# Nanobody design against a bacterial pyridoxal phosphate homeostasis protein

Target, pyridoxal phosphate homeostasis protein: MSELVERLAHVRARIERASLAVGRDPAAVKLLAVSKMQSPERVLEAVRAGLLAFGENRVQEAEGKIPAVTAACDSPIEWHLIGGLQRNKARRAVELFDVIESVDRLELLVALEKAASERGVRPRILLQVNIDRELQKGGCMPSKLAELAAEADACPSLELVGLMAIPRAWDNPEQVRPAFARLRGLLADLNRTRPRERALRELSMGMTSDYEVAVQEGATLLRIGTALFGERERK

Starting nanobody, numbered sequentially along the chain: QVQLQESGGGLVQAGGSLRLSCAASGNVDDDIVMGWYRQAPGKEREFVAGIQLSSPDYADSVKGRFTISRDNAKNTVYLQMNSLKPEDTAVYYCAAYDFDIRREYWGQGTQVTVSS

The two are predicted to dock like this:
């Protein structure tokens, strides 16, 4: 049994405990393995351990990794782009990823719609919100969110499914709880004016240091890196 | 590369008004976020107001008193500060974020002092 399998079991047990503490079904929470800087071989090890969803930060890194993993296994892997995306890489992102979690501006949304339409695909997207209004973070200003969501709804080749945030890091993970609650509130606000068949359901929030709190606050997708893969090897 | 130049700070009595300006020069993207942060002595820098295209956003402590606006032709943002309180005393920093290159930019800051 590899260390990755043991780490995965630990993470899943903590997700279950956090879910039950607030009366949530643990099955409502999906684990996204953050594979940035991980080799295709490490990804395949994770696939053999039962992980079927992976997050990558950069298109360039994913260009080599996704085909290599796909060529080496038959498992249906869901690939998410979770890092910032430059407009000029929109076409390549649509080719590589099933889900793009980092949509935060109109010009990127337009570029993604064009690329998806031209290729005849309909990727899922999440809107990234700068929930703490930290300048150095990506994400749209919270006040822009309703407008951006409306524009996404007008994109027939994109499926808006939810919201993503990367809150300020805190030494005590309880301090992040208000940011998670705010993102959940923004999702609820958007849903008040949406038809039921287009209700947004995804909250991508929570990482290695704070995922238990994120689960308690309603996260549906957790972005877990070092808790699964361990600390990064030196270059 | 973007450079930011603030102006308009100064000393004002409580209840008064000031208008801050921040001119951006260099290669400015249409989707760039521009805004204002402030730092009082002994406190962390905090968000005041930001604007993405035409959508303004405000910290709760200034909502209703401050107005951010943007002149895209001049690549300049303004912060109209009304009904100033002593608690608004701080160094005010203009800031910008470029989504495509994921880079933040900061001005040097301008002092606003509100006397009671």

All structures and binding outcomes here come from prediction rather than measurement.

## CDR2 and CDR3 contacts

The first variant is P56V/F99Q. In the starting binder, Pro56 of CDR2 makes a backbone hydrogen bond to target Ser143, and Phe99 of CDR3 rests against target Asp104, Arg105 and Gly139. The predicted call is far worse, with no reliable binding geometry. Losing proline's rigidity or burying a polar amide could each be responsible. The starting design remains the reference, the best design so far.

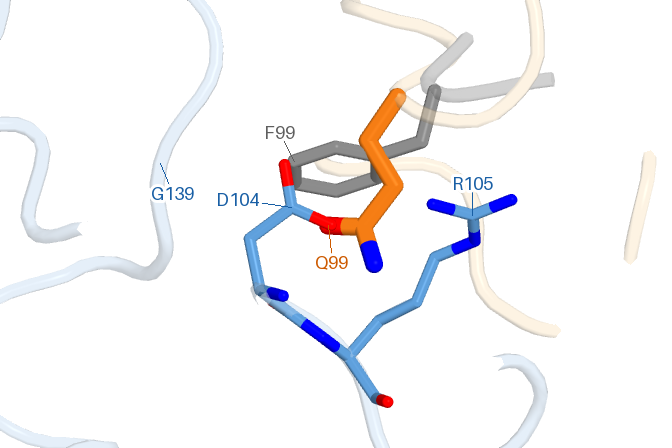
F99Q overlaid on the earlier pose near target Asp104, Arg105 and Gly139, with the old side chain gray, the new one orange and target residues blue. The close-ups each come from a single predicted structure, whose polar contacts are dashed; the discussion ignores those that don't recur across predictions.

Y97F/F99L changes two aromatic residues in CDR3: Phe99 and Tyr97, which lies against target Leu135, Gln136 and Gly138. The pair leaves the nanobody a stronger predicted binder and becomes the reference. Phe97 keeps the same partners, suggesting that the hydroxyl is dispensable. Leu99 contacts target Asp104, Arg105 and Gly138 and adds a backbone hydrogen bond to Arg105, while binder Asp31 gains a salt bridge to target Arg87. Smaller nonpolar side chains may let the loop seat better, though neither substitution can be credited alone.

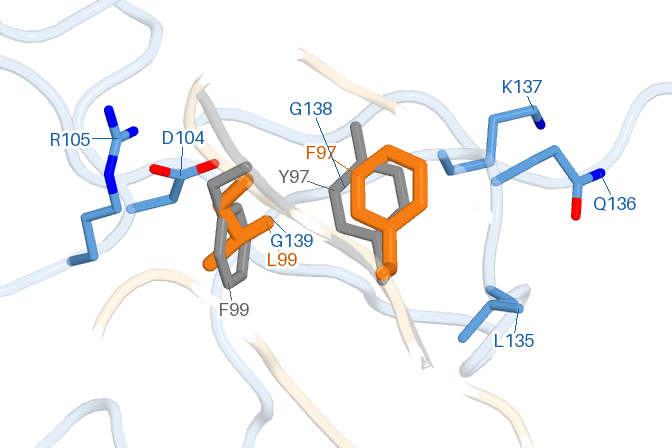
Y97F and F99L beside target Asp104, Arg105 and residues Leu135 to Gly139.

In S55N/D100H, the CDR2 serine being replaced touches target Lys144, and the CDR3 aspartate forms salt bridges with target Arg87 and Arg105. The prediction is sharply reduced binding. The nanobody docks differently, with His100 against target Asn57 and Ile166, and Asn55 only grazing target residues 135 to 138. A mostly neutral histidine probably cannot hold the arginine pair as a carboxylate does.

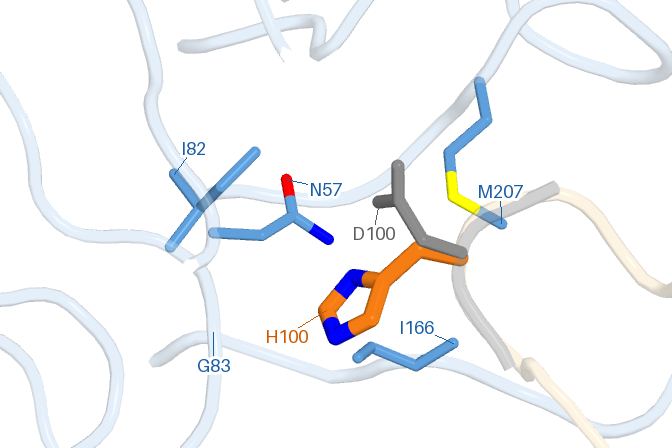
D100H with the old binder overlaid on the new pose, near target Asn57, Ile82, Gly83, Ile166 and Met207.

R103E reverses the charge of a CDR3 residue that has no stable contact with the target. The computed call is better, and the substitution is carried forward. Glu103 has no stable partner either, and the only new contact is between binder Leu53 and target Lys144. The contacts do not explain the gain, although a longer-range electrostatic effect is possible.

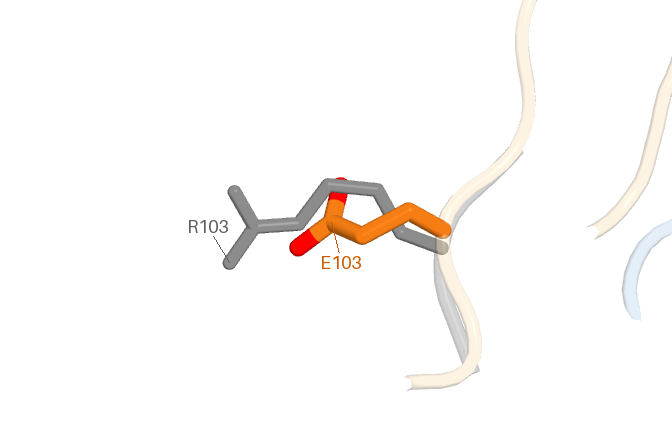
R103E, with no target residue near enough to be drawn.

P56L/F97D replaces the binder's proline at target Ser143 and its ring against target Leu135, Gln136 and Gly138. It leaves a much weaker predicted binder that cannot be placed with confidence. A carboxylate is costly to strip of water and probably ill suited to a leucine surface, but this second replacement of Pro56 may also contribute.

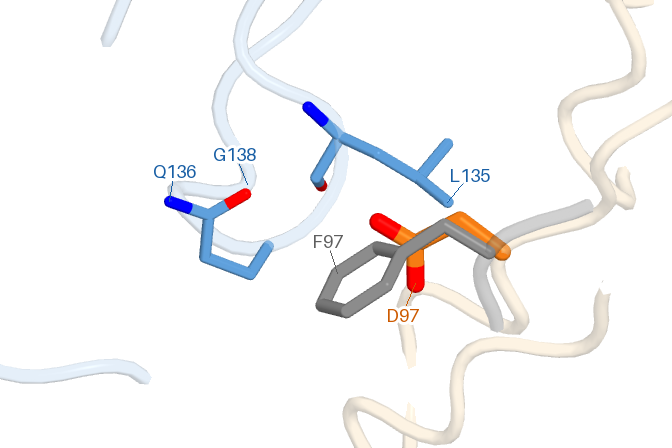
F97D overlaid on the earlier pose beside target Leu135, Gln136 and Gly138.

## Around target Asp104, Arg105 and Gly138

D31E/L99K alters two binder residues that meet target Arg105. Asp31 of CDR1 forms salt bridges with it and with target Arg87, while Leu99 packs against it. Binding is predicted to fall steeply, and no dependable pose emerges. Lysine would bring positive charge close to an arginine, but the effect of lengthening the acid cannot be separated here.

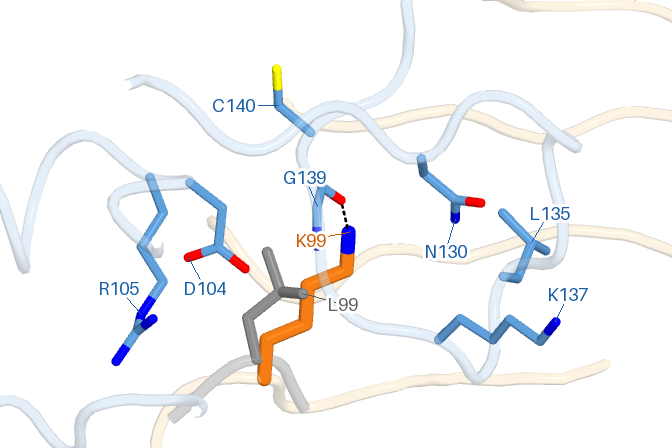
L99K among target residues including Asp104, Arg105, Leu135 and Lys137.

S55T/F97R adds a methyl group to the binder's serine at target Lys144 and replaces its ring on target Leu135, Gln136 and Gly138. The modelled call is far worse, without a credible docking. Position 97 has now taken both charges in unfavorable pairs, which suggests a preference for an uncharged ring without isolating it.

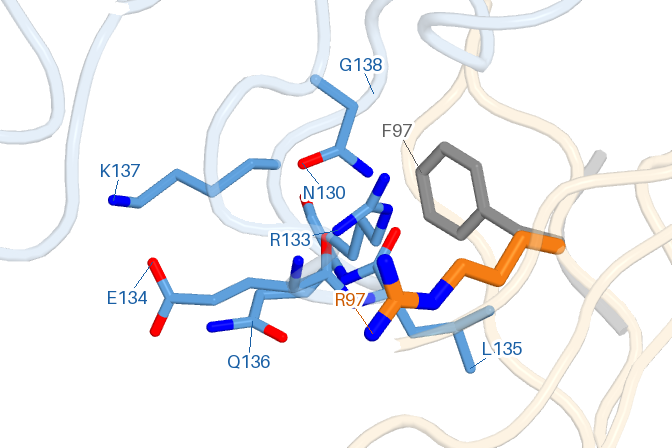
F97R overlaid on the earlier pose beside target Asn130 and residues Arg133 to Gly138.

In Q52R/R102G, the original Gln52 of CDR2 hydrogen-bonds to the backbone of target Asp104 and Met141 and touches Cys140 and Lys144. Arg102 of CDR3 contacts target Gly84 and hydrogen-bonds to the backbone of target Lys137. The variant is expected to bind far more weakly, and its placement is uncertain. Arginine may be too long and too positive for the glutamine's site, while glycine removes a side chain and may loosen CDR3.

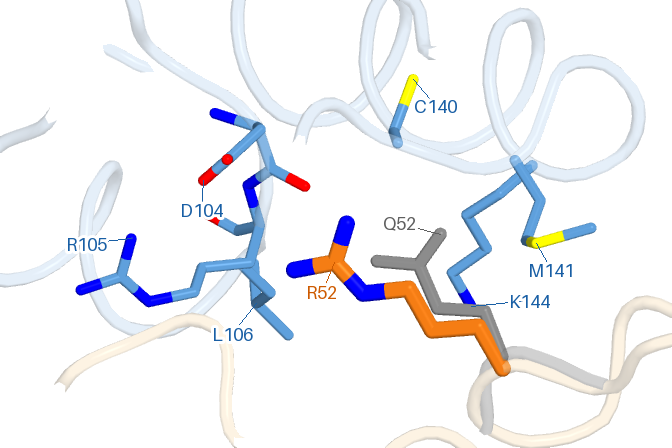
Q52R overlaid on the earlier pose near target Asp104, Arg105, Cys140, Met141 and Lys144.

D31E, now alone, adds one methylene group to the binder's acid that bridges target Arg87 and Arg105. The model predicts a large loss of binding. Glu31 still touches Arg105 but loses both salt bridges. It instead hydrogen-bonds to the backbone of target Leu106 and Glu107, close to the latter's negative charge. The right charge is apparently not enough, and the shorter reach of aspartate seems to matter. This substitution could by itself account for the D31E/L99K result.

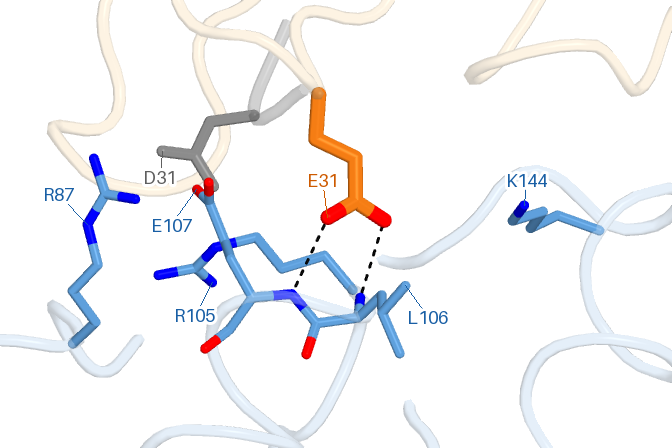
D31E beside target Arg87, Arg105, Leu106, Glu107 and Lys144.

## The CDR1 and CDR2 side of the interface

D31R/D57L removes two binder acids: Asp31 at the arginine pair, and Asp57 of CDR2, which forms a salt bridge with target Arg133 and contacts Met141 and Ser143. The predicted call is far worse. In a changed pose, Arg31 pairs with target Asp104 but sits near the positive Arg105, and Leu57 lies on target Leu135 and Met141. These contacts presumably fail to make up for the lost salt bridges.

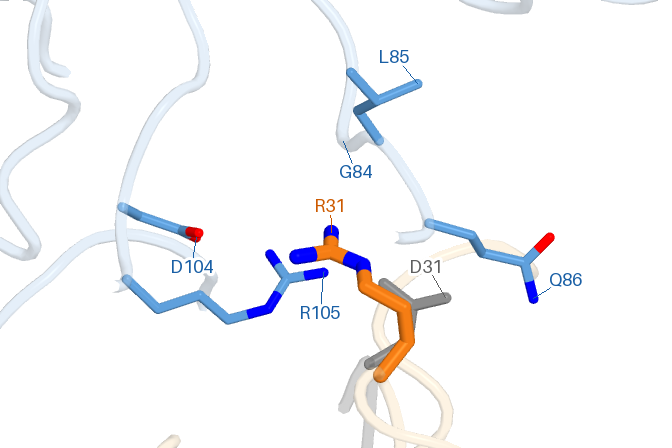
D31R with the old binder overlaid on the new pose, near target Gly84, Leu85, Gln86, Asp104 and Arg105.

G50F/D57K places a ring where Gly50 of CDR2 only brushes target Met141, and reverses the charge facing target Arg133. It leaves a far weaker binder in the prediction. The pose shifts, putting Phe50 on target Gln136 and Lys57 in marginal contact with target Leu135. Crowding at position 50, repulsion from Arg133 or both may displace the nanobody.

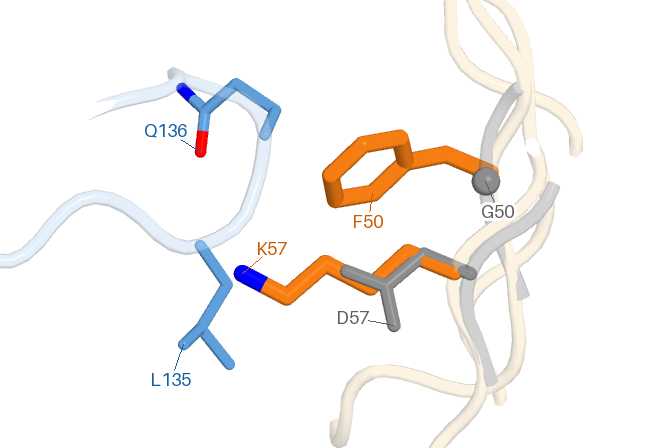
G50F and D57K with the old binder overlaid on the new pose, near target Leu135 and Gln136.

In D30S/L53V, the outgoing Asp30 of CDR1 lies against the like-charged target Glu107, and Leu53 of CDR2 touches target Lys144. Predicted binding improves, and the variant becomes the reference. Ser30 hydrogen-bonds to Glu107, Val53 keeps the lysine contact, and binder Arg102 gains a salt bridge to target Asp104. Exchanging repulsion for a hydrogen bond is the likeliest explanation, though the valine's share is unknown.

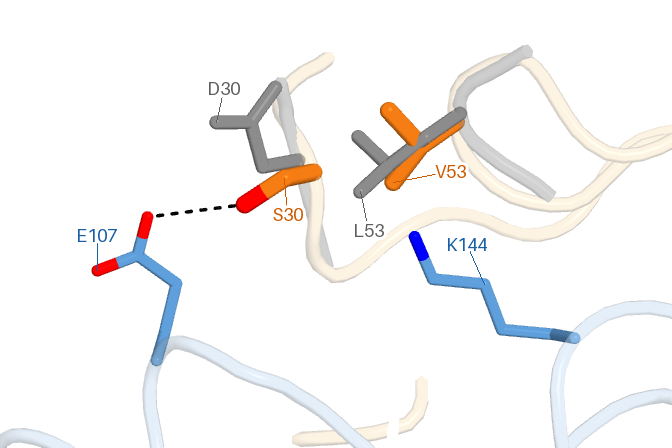
D30S and L53V with target Glu107 and Lys144.

## Salt bridges and their neighbors

D31L/R102S replaces the binder's Asp31, paired with target Arg87 and Arg105, and its Arg102, now paired with target Asp104. The computed outcome is greatly reduced binding, with no trustworthy pose. Neither new side chain can form a salt bridge, so this charged patch probably loses much of its complement.

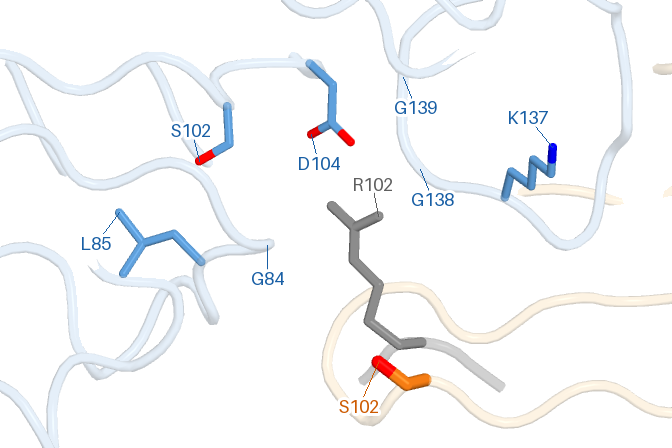
R102S near target residues including Gly84, Asp104, Lys137 and Gly138.

Q52W/D57Q changes the binder's glutamine that bonds to the backbone of target Asp104 and Met141, along with its acid at target Arg133. The predicted call is far worse, and the complex is poorly defined. Tryptophan is probably too bulky to reproduce those hydrogen bonds, and glutamine at position 57 lacks the charge to pair with arginine.

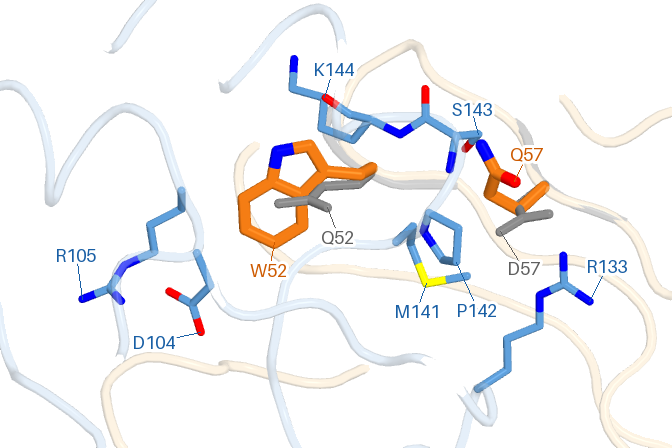
Q52W and D57Q overlaid on the earlier pose near target Asp104, Arg105, Arg133 and residues Met141 to Lys144.

Y58E/A96D puts acids at two lightly engaged binder positions. Tyr58 of CDR2 skims target Arg133, and Ala96 of CDR3 skims target Leu135. The pair leaves a much weaker predicted binder with no convincing pose. Such slight contacts do not explain the loss, but the new charges might disturb the nanobody's own packing.

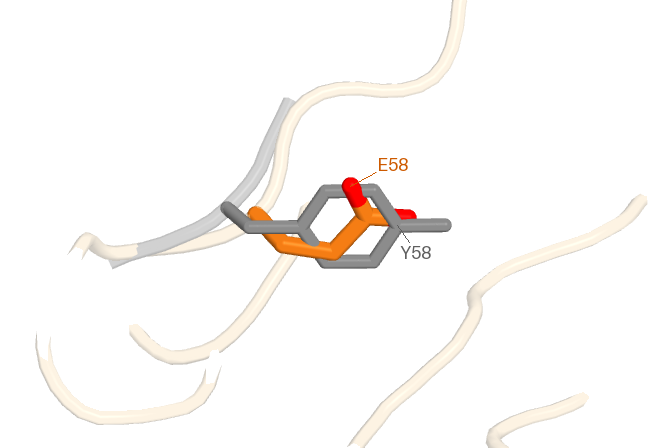
Y58E overlaid on the earlier pose, with no target residue near enough to be drawn.

## The assembled interface

The best design carries D30S/L53V/Y97F/F99L/R103E. It is predicted to bind far better than the start, with a confidently modelled interface.

Its sequence: QVQLQESGGGLVQAGGSLRLSCAASGNVDSDIVMGWYRQAPGKEREFVAGIQVSSPDYADSVKGRFTISRDNAKNTVYLQMNSLKPEDTAVYYCAAFDLDIREEYWGQGTQVTVSS

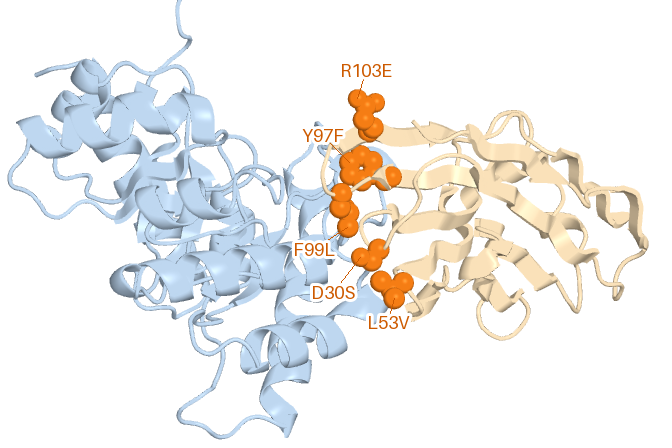
The whole final complex, with the target pale blue, the binder pale orange and side chains that differ from the start as orange spheres.

The predictions favor short acids facing the target's arginines: binder Asp31 and Asp100 at Arg87 and Arg105, and Asp57 at Arg133. Only Asp31 is tested alone, and there even glutamate is disfavored. In the final model, binder Asp29 also pairs with target Arg87, framework Glu44 with target Arg168, and binder Arg102 with target Asp104. Opposite target Glu107, a neutral hydrogen-bond donor such as Ser30 appears preferable to an acid.

Uncharged packing carries much of the rest. Binder Phe97, Tyr37, Ala95 and Trp106 gather around target Leu135, Val33 and Phe47 cover target Met141, and Leu99 fits between target Asp104, Arg105 and Gly138. Binder Gln52 and Pro56 supply hydrogen bonds, to the target backbone and to Ser143 respectively. Away from direct contact, glutamate is favored over arginine at binder position 103.

With the caution that most substitutions come in pairs, the predictions argue against charge at binder positions 96, 97 and 99, large side chains at 50 and 52, replacement of Ser55, Pro56 or Tyr58, and loss of the salt bridges at 31, 57, 100 and 102.